# Mutations at the interface of a minibinder with a Pseudomonas SleB domain

The target is a cell wall hydrolase SleB domain-containing protein from Pseudomonas, and the binder is a 63-residue minibinder. All structures and binding outcomes described here come from prediction, and none has been measured.

Target sequence: MTATEKDRDILARTLWGEARGEGLAGQIAVAWTIRNRVEMDLHNDGKPDWWGEGYAGVCQKAWQFSCWNKNDPNFPFLSGAKPISAAQYAQAQQAALGVIDGKQPDPTGGATHYYATTMPKAPAWTARAKQTLKLGRHIFFKDVP

Starting design: EEMTEKEIKEAMDEIIDGYKSKRSPNFTYYVAGKLLEYLDEHNPEMYKEFLALLDKHGMPSQQ

A model of the two together, with the target as the first chain:
């Protein structure tokens, strides 16, 4: 499975929208949840594609990552209507490529989902999943049913 | 394939019910995403209505 140039760009933009304030380590963790979804979808030929295909597909799947929601304040930056800071994009790209190219190990223990601690309430699905990591403002989970 | 307004509203209600009734989160979010994608393409007014409904019932993006 080979990531395209679009995959690299969309993943970097997603990391910016989801984790631009989390530093490199936090962005690597978020990128790994996306990579773990990409890898799970490769093994499900003939089944419904829960997550989309490839990094771009997983990132842009409707109602998964809020920065891609058209009503989200970050969406104009992700769509290219407004420019992302070059320094912030470069950090996000470093995290994205480190994960895609296998140069950064998975710090999340195989997580596929997370929520931000800034939310007023943990999402309902967290009660049925296993917490694997808390890093920065994110709590990561695996085994979401 | 074209959904009627009645069918769209029934789908919206079914998705919210699935979220509240603790059905599989992955399945519930998958069907919500499919409906949003359909509405974004075919019925922008009901797309906005569904976004408001999701917010009203506290169903954020899954992440």
């Amino acid at each position: 499975m080979t990531a395209t140039e679009k995959d690299r760009d969309i993943l970097a933009r997603t990391l910016w929208g989801e984790a631009r304030g989390e530093g490199l380590a936090g962005q690597i963790a978020v990128a790994w949840t996306i990579r773990n979804r990409v890898e799970m979808d490769l093994h499900n030929d003939g089944k419904p594609d829960w997550w989309g295909e490839g990094y771009a597909g997983v990132c842009q799947k409707a109602w998964q990552f809020s920065c891609w929601n058209k009503n989200d304040p970050n969406f104009p930056f992700l769509s290219g209507a407004k420019p992302i800071s070059a320094a912030q994009y470069a950090q996000a790209q470093q995290a994205a490529l480190g994960v895609i190219d296998g140069k950064q190990p998975d710090p999340t223990g195989g997580a596929t989902h997370y929520y931000a601690t800034t939310m007023p309430k943990a999402p309902a699905w967290t009660a049925r999943a296993k917490q694997t990591l808390k890093l920065g403002r994110h709590i990561f989970f695996k085994d979401v049913p | 394939e074209e959904m009627t307004e009645k069918e769209i509203k029934e789908a919206m209600d079914e998705i919210i019910d699935g979220y509240k009734s603790k059905r599989s989160p992955n399945f519930t979010y998958y069907v919500a995403g499919k409906l949003l994608e359909y509405l974004d393409e075919h019925n922008p007014e009901m797309y906005k209505e569904f976004l408001a409904l999701l917010d009203k019932h506290g169903m954020p993006s899954q992440q």

The binder has three helices and a C-terminal tail. Y19 in helix 1 rests against target A124, and the loop that follows hydrogen-bonds to target R128 and P145. Helix 2 runs past target W125, V144, W50 and W51 and extends to K70. Target W63, a loop residue, is surrounded by binder Y29 and L36 from helix 2, L51 and L54 from helix 3, and the start of the tail. The tail continues along target Q64 to the strand residues H113 and Y114.

Mutations always refer to the binder. Each mutant is compared with its parent, the best design up to that point, beginning with the starting design.

## Helix 2 and the preceding loop

Y29R replaces a helix 2 tyrosine that lies against target W63. Following this mutation, predicted binding to the target is sharply reduced, and the parent is retained. The mutant cannot be placed on the target with confidence. Arginine can stack on tryptophan, but here a flexible, charged side chain is probably a poor substitute for a broad aromatic ring.

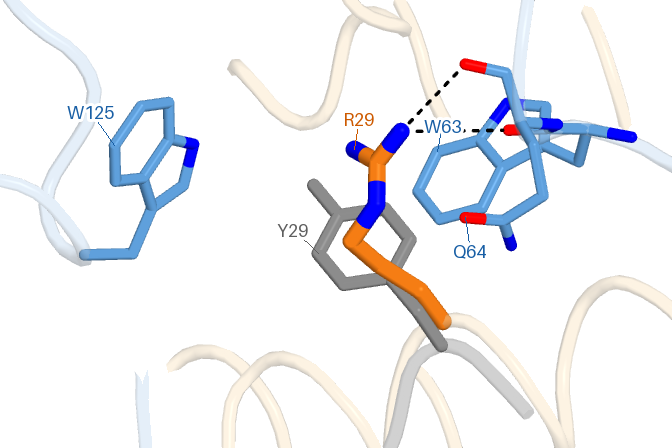
Y29R beside target W63, Q64 and W125, with the old side chain in gray, the new one in orange and target residues in blue. The close-ups each come from a single predicted structure, whose polar contacts are dashed; some don't hold up in repeat predictions, and the text doesn't count them.

E37K reverses the charge of a helix 2 glutamate that touches target A62 and hydrogen-bonds to its backbone. Introducing it is predicted to leave binding essentially intact, and it is not carried forward. The lysine has no lasting contact with the target. Elsewhere, binder Y19, Y29 and P60 gain contacts while binder Q62 loses some packing. The glutamate's hydrogen bond appears dispensable, or is offset by these shifts.

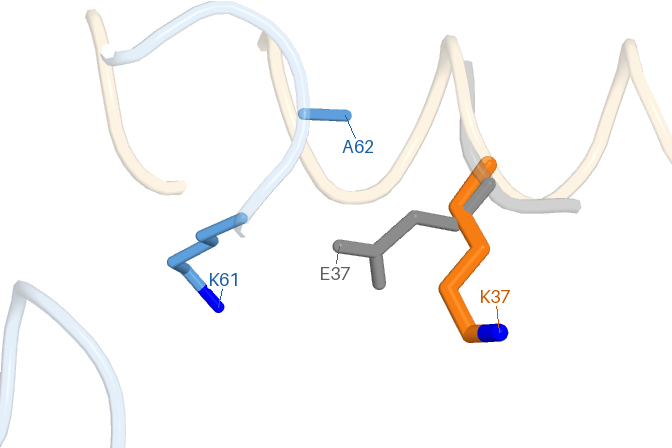
E37K near target K61 and A62.

K22L and S24G together alter the loop between helices 1 and 2, where the K22 backbone bonds to target R128 and S24 bonds to the backbone of target P145. Binding is evaluated computationally for the pair, which hurts it severely, so the parent stays. No reliable binding mode emerges. Glycine removes the serine hydroxyl and adds flexibility, while leucine may favor a different loop shape, but their effects cannot be separated.

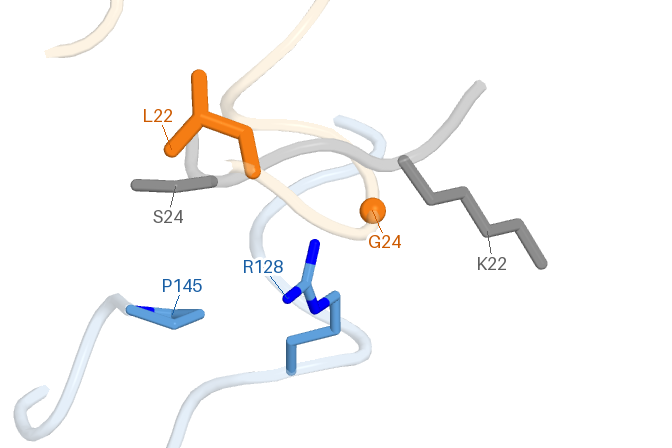
K22L and S24G laid onto the parent's pose, with target R128 and P145.

Y29L puts an aliphatic side chain in place of the ring that meets target W63. Scored against the target, this mutant shows a large loss in predicted affinity and is set aside. Its position on the target is uncertain. Since neither leucine nor arginine substitutes for tyrosine, the site probably needs the size and flat shape of the ring, and hydrophobicity alone is not enough.

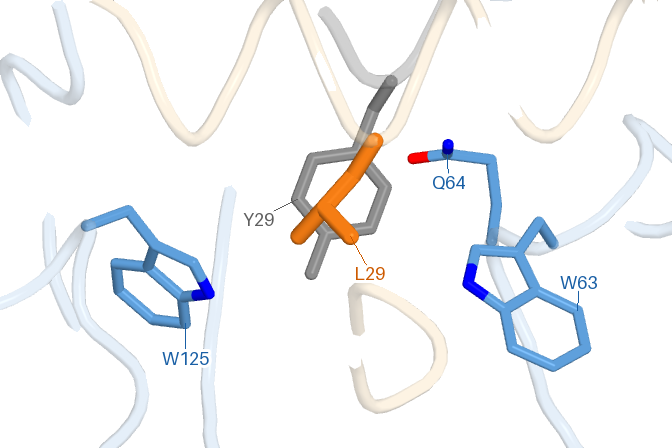
Y29L with target W63, Q64 and W125.

## The tail and the target loop around N69

Y47F and Q63L are made together. Binder Y47, in helix 3, only grazes target K70. Binder Q63 ends the tail, leaning on target Y114 and using its backbone to bond with target R37, Q64 and Y114. Following these mutations, modelled binding is greatly reduced, and the parent is kept. The model finds no dependable arrangement of the complex. Both changes remove polar groups, which could matter at either site. Leucine retains the backbone groups that Q63 uses, so the parent's contacts do not readily explain the loss.

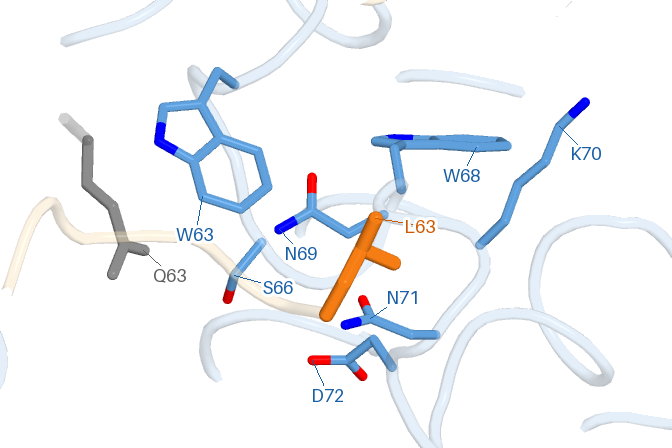
Q63L laid onto the parent's pose, with target W63, S66 and W68 through D72.

S61I changes a tail serine that sits against target W63 and S66 and hydrogen-bonds to target N69. Introducing it is expected to lower binding drastically, and it is not kept. The mutant has no well-defined placement. Isoleucine cannot make the side-chain hydrogen bond, and its branching may crowd a site that accommodates serine.

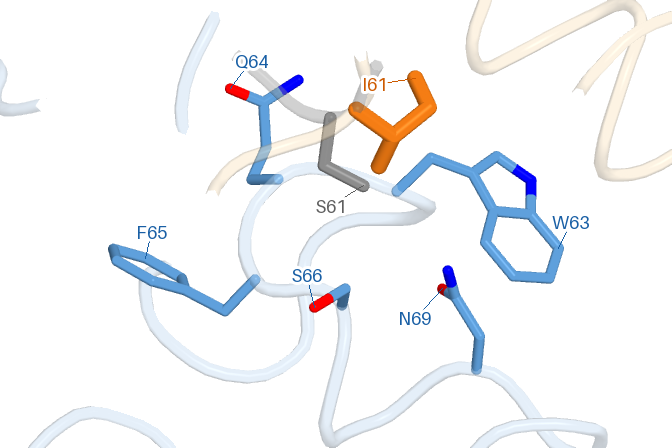
S61I among target W63, Q64, F65, S66 and N69.

S61Y places an aromatic residue at the same serine, next to target W63, S66 and N69. Binding is evaluated for this mutant, and the change is predicted to hurt it badly, leaving the parent in place. Again the complex is not modelled with confidence. Tyrosine has a hydroxyl, but holds it much farther from the backbone, probably too far to reproduce the bond to target N69.

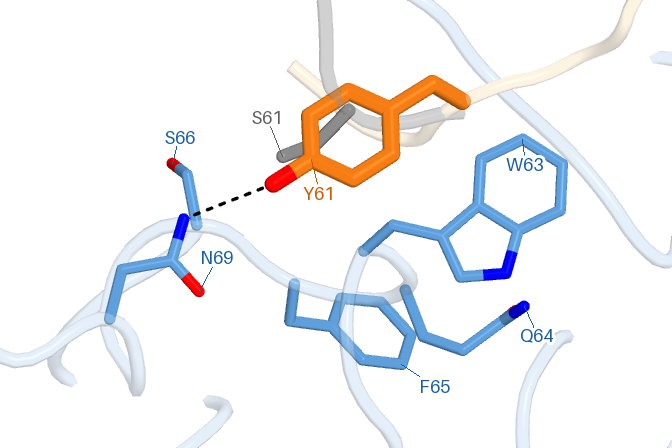
S61Y among target W63, Q64, F65, S66 and N69.

## Contacts with the target's tryptophans and K70

F27M replaces a helix 2 phenylalanine that rests on target W50. Scored against the target, the mutant shows no appreciable change in predicted affinity, and phenylalanine is retained. Methionine covers the same tryptophan, suggesting that this site accepts a sizeable nonpolar side chain with or without a ring.

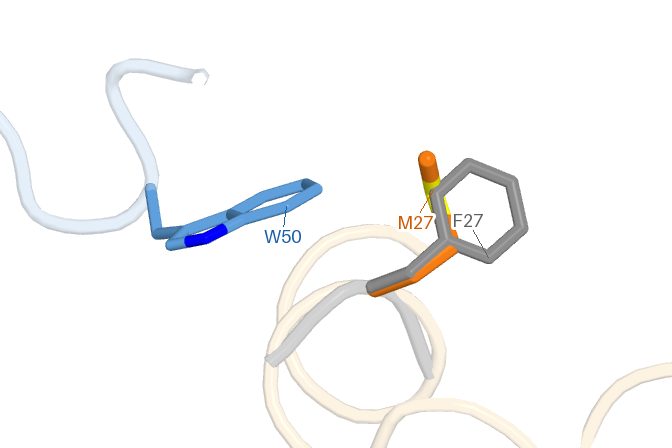
F27M against target W50.

L51M changes a helix 3 leucine in contact with target W63 and N71. Following this mutation, predicted binding is enhanced, and the mutant becomes the parent. Methionine touches the same residues, while binder P25 loses contact with target V144, binder S61 with target W63, and binder E37 its bond to target A62. The contacts therefore do not explain the gain. A longer, unbranched side chain may simply fit more comfortably against the indole.

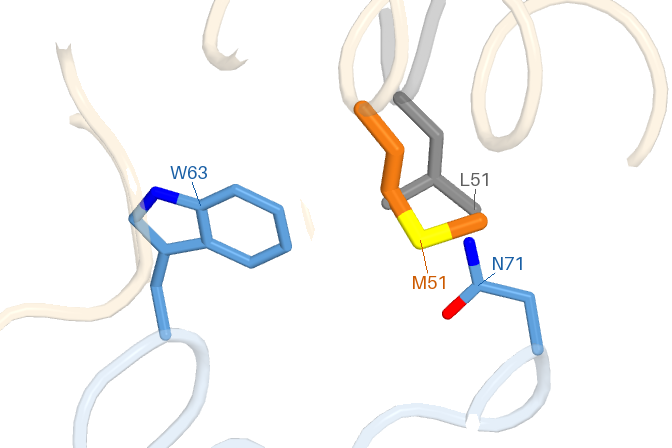
L51M with target W63 and N71.

K48Q and Q62M are next combined. Binder K48, in helix 3, has no persistent target contact. Binder Q62, in the tail, pairs its backbone with target W63 and Q64, hydrogen-bonds to target Q64 and H113, and lies against both of these and target W125. Introducing the pair is predicted to raise binding, and both mutations pass into the new parent.

Binder M62 keeps the backbone pairing and the packing but gives up the side-chain hydrogen bonds. Binder Q48 brushes target N71, and binder S61 regains contact with target W63. Methionine plausibly suits the aromatic surface of target H113 and W125 better than an amide does, although the gain cannot be assigned to either mutation alone.

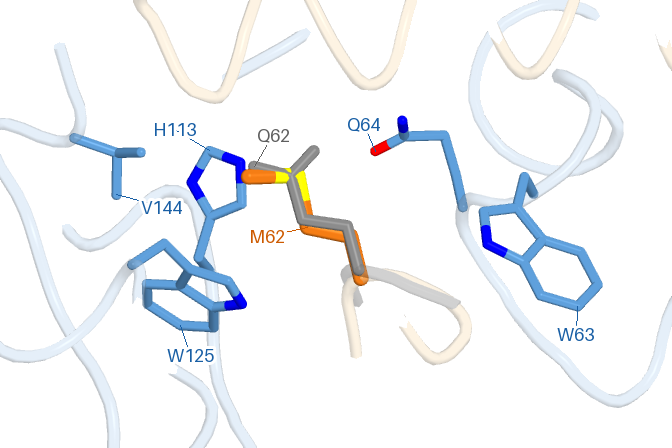
Q62M with target W63, Q64, H113, W125 and V144.

D40A shortens a helix 2 aspartate that touches target K70 and forms a salt bridge with it. Binding is evaluated in the model for this mutation, which hurts it, and the aspartate stays. Alanine hardly reaches the lysine, and a new hydrogen bond from binder N26 to target W51 does not compensate. Loss of the charge pair is the likely cause.

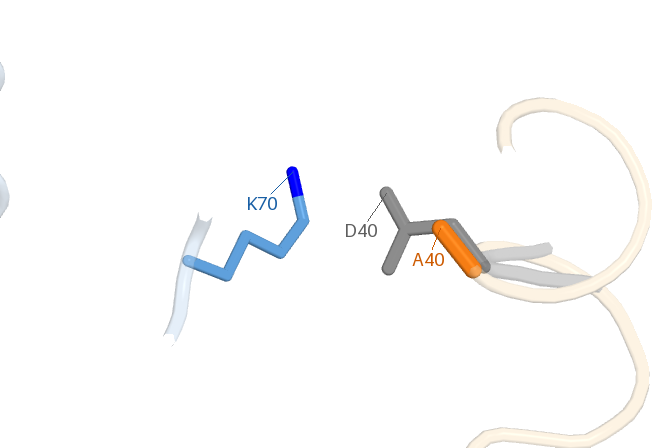
D40A opposite target K70.

## Helix 3 and the flanking contacts

L54I and S61A modify two neighbors of target W63, one in helix 3 and one in the tail. The serine also touches target S66 and bonds to target N69. Scored against the target, the double mutant shows a large loss in computed affinity and is dropped.

Both new residues still meet target W63, and the alanine still touches S66, but the bond to N69 is gone. Binder M51 loses target N71 and the binder M59 backbone loses its bond to target W63, while binder P60 gains contact with target M119 and P123. This suggests a displaced tail, consistent with an anchoring role for the serine hydroxyl, though the branched isoleucine may also contribute.

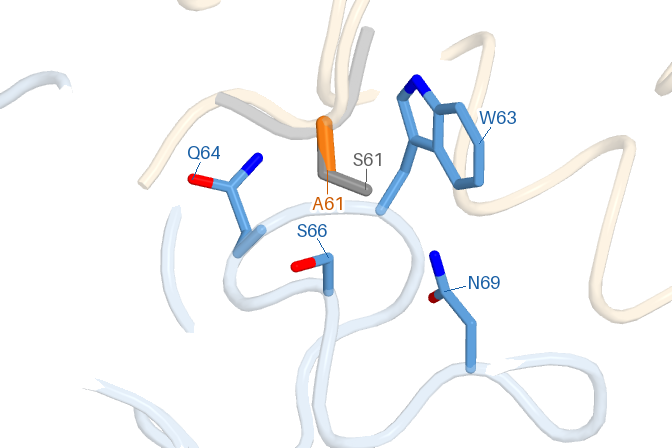
S61A with target W63, Q64, S66 and N69.

Q63R changes the binder's terminal glutamine, which in this parent pairs its backbone with target Q64 and lies against target Q64, F65 and Y114. Following this mutation, predicted binding is essentially unaltered, and the parent is retained. Arginine forms a salt bridge with target E18 and a hydrogen bond to target S66, stays against Y114, and bonds through its backbone to target R37, Q64 and Y114. The added polar contacts may only repay the cost of ordering and desolvating a long, charged side chain at the chain end.

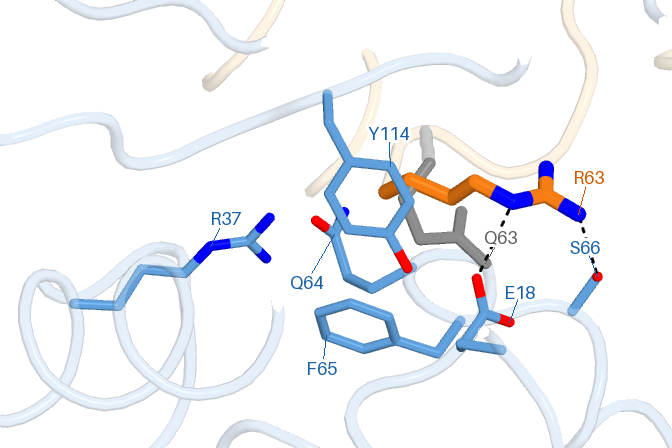
Q63R with target E18, R37, Q64, F65, S66 and Y114.

K22R exchanges one basic residue for another in the loop after helix 1, where the binder backbone bonds to target R128. Introducing it is expected to leave binding about where it was, so lysine is kept. The backbone bond persists, as is reasonable for a conservative change that leaves the interacting atoms untouched.

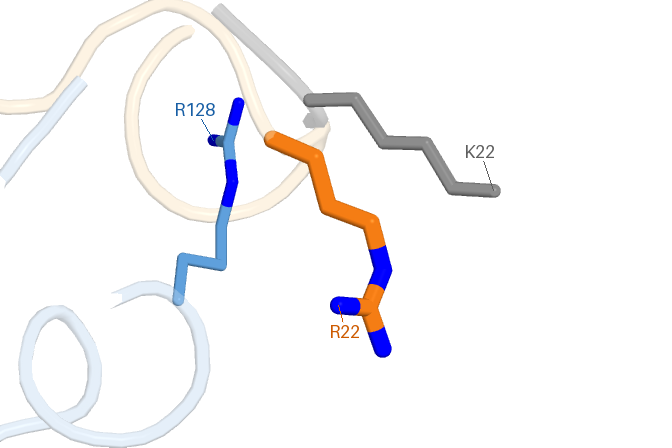
K22R near target R128.

L54F enlarges a helix 3 leucine that abuts target W63. Binding is evaluated for this mutation, which is predicted to help it, and the mutant becomes the parent. Phenylalanine remains against the tryptophan. Binder Y19 gains a hydrogen bond to the backbone of target W125, binder Y47 gains one to the backbone of target K70, and binder M51 reaches target N69. The ring probably fills the space beside the indole more completely and seats the neighboring helices better.

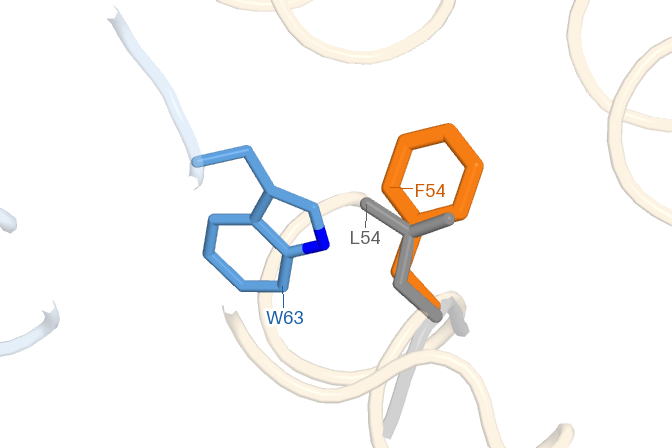
L54F against target W63.

## The loops and chain ends

E1N and S61P alter opposite ends of the binder. E1 makes no stable target contact, whereas S61 touches target S66 and bonds to target N69. Scored against the target, the mutant shows a loss in predicted affinity, and the parent stands.

Binder N1 is also free of steady contacts. The proline meets target W63 and S66 but cannot bond to N69. Binder Q63 loses its bond to the backbone of target S66, while binder N26 gains one to target H113. Proline is the likelier cause, since every replacement at position 61 removes the short hydroxyl side chain, but it is not tested alone.

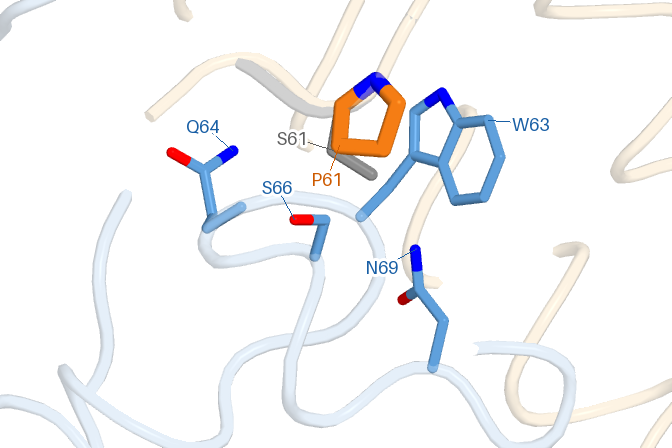
S61P with target W63, Q64, S66 and N69.

P25T and Y47F affect helices 2 and 3. Binder P25 nestles among target W125, V144 and P145, and binder Y47 lies along target K70 and bonds to its backbone. Following these mutations, predicted binding is sharply reduced, and neither is adopted. The mutant yields no trustworthy complex. Threonine replaces a rigid ring in a nonpolar niche, and phenylalanine lacks the hydroxyl that presumably makes the backbone bond. Both mutants containing Y47F fare poorly, but each carries another change.

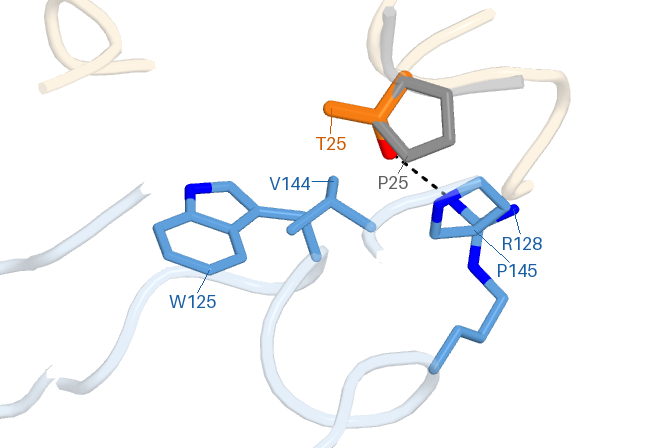
P25T with target W125, R128, V144 and P145.

K22G and S24D replace the binder loop residues that bond to target R128 and the backbone of target P145. Introducing them is predicted to lower binding greatly, and the parent is retained. The glycine only skims target A124 and R128, and the aspartate scarcely meets P145.

Binder R23 also loses its bond to target R128, and binder M59 its bond to target W63. Binder Y19 shifts its bond from target W125 to A124, and new packing by binder Y29 and P60 does not offset the losses. Glycine may loosen the loop, while aspartate cannot donate a hydrogen bond as serine does and may be repelled by the target's nearby C-terminus. Either could be responsible.

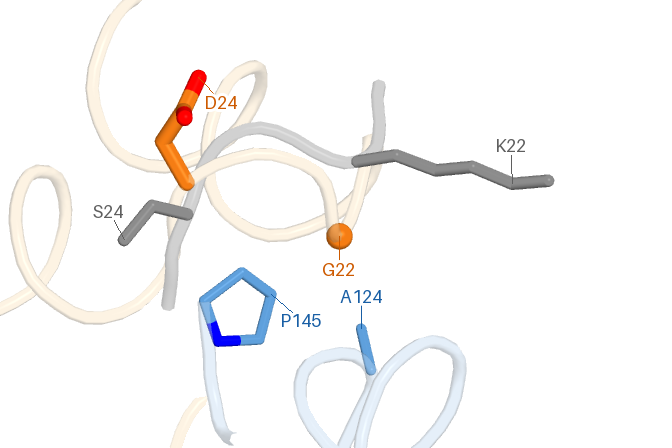
K22G and S24D with target A124 and P145, the parent binder laid onto the mutant's pose.

## The resulting interface

The best design carries K48Q, L51M, L54F and Q62M. Its predicted binding is far better than that of the starting design, and its interface is modelled with confidence.

Final design: EEMTEKEIKEAMDEIIDGYKSKRSPNFTYYVAGKLLEYLDEHNPEMYQEFMALFDKHGMPSMQ

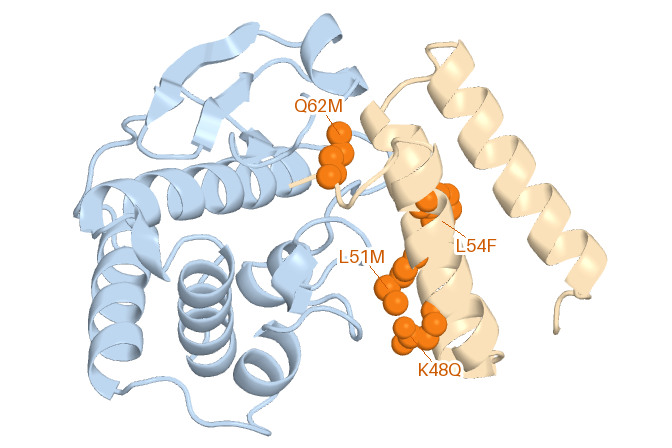
The whole final complex, with the target in pale blue, the binder in pale orange and side chains that differ from the start as orange spheres.

The predictions favor a close, largely aromatic enclosure of target W63, with tyrosine at binder position 29, methionine at 51 and phenylalanine at 54. Leucine and arginine at 29 are strongly disfavored. In the tail, they favor serine at 61 for its bond to target N69, and backbone pairing with target W63 and Q64. Methionine at 62, against target H113 and W125, is favored in combination with glutamine at 48.

Around this center, the predictions favor aspartate at binder position 40 opposite target K70. Binder S24, P25 and Y47 are best preserved, although the evidence for each comes from double mutants. There is more latitude elsewhere in the binder: position 22 accepts lysine or arginine, 27 phenylalanine or methionine, 37 glutamate or lysine, and 63 glutamine or arginine. The changes to avoid are losing the ring at 29, replacing the serine at 61, removing the charge at 40, and remodelling positions 22 and 24 together in the loop that holds target R128 and P145.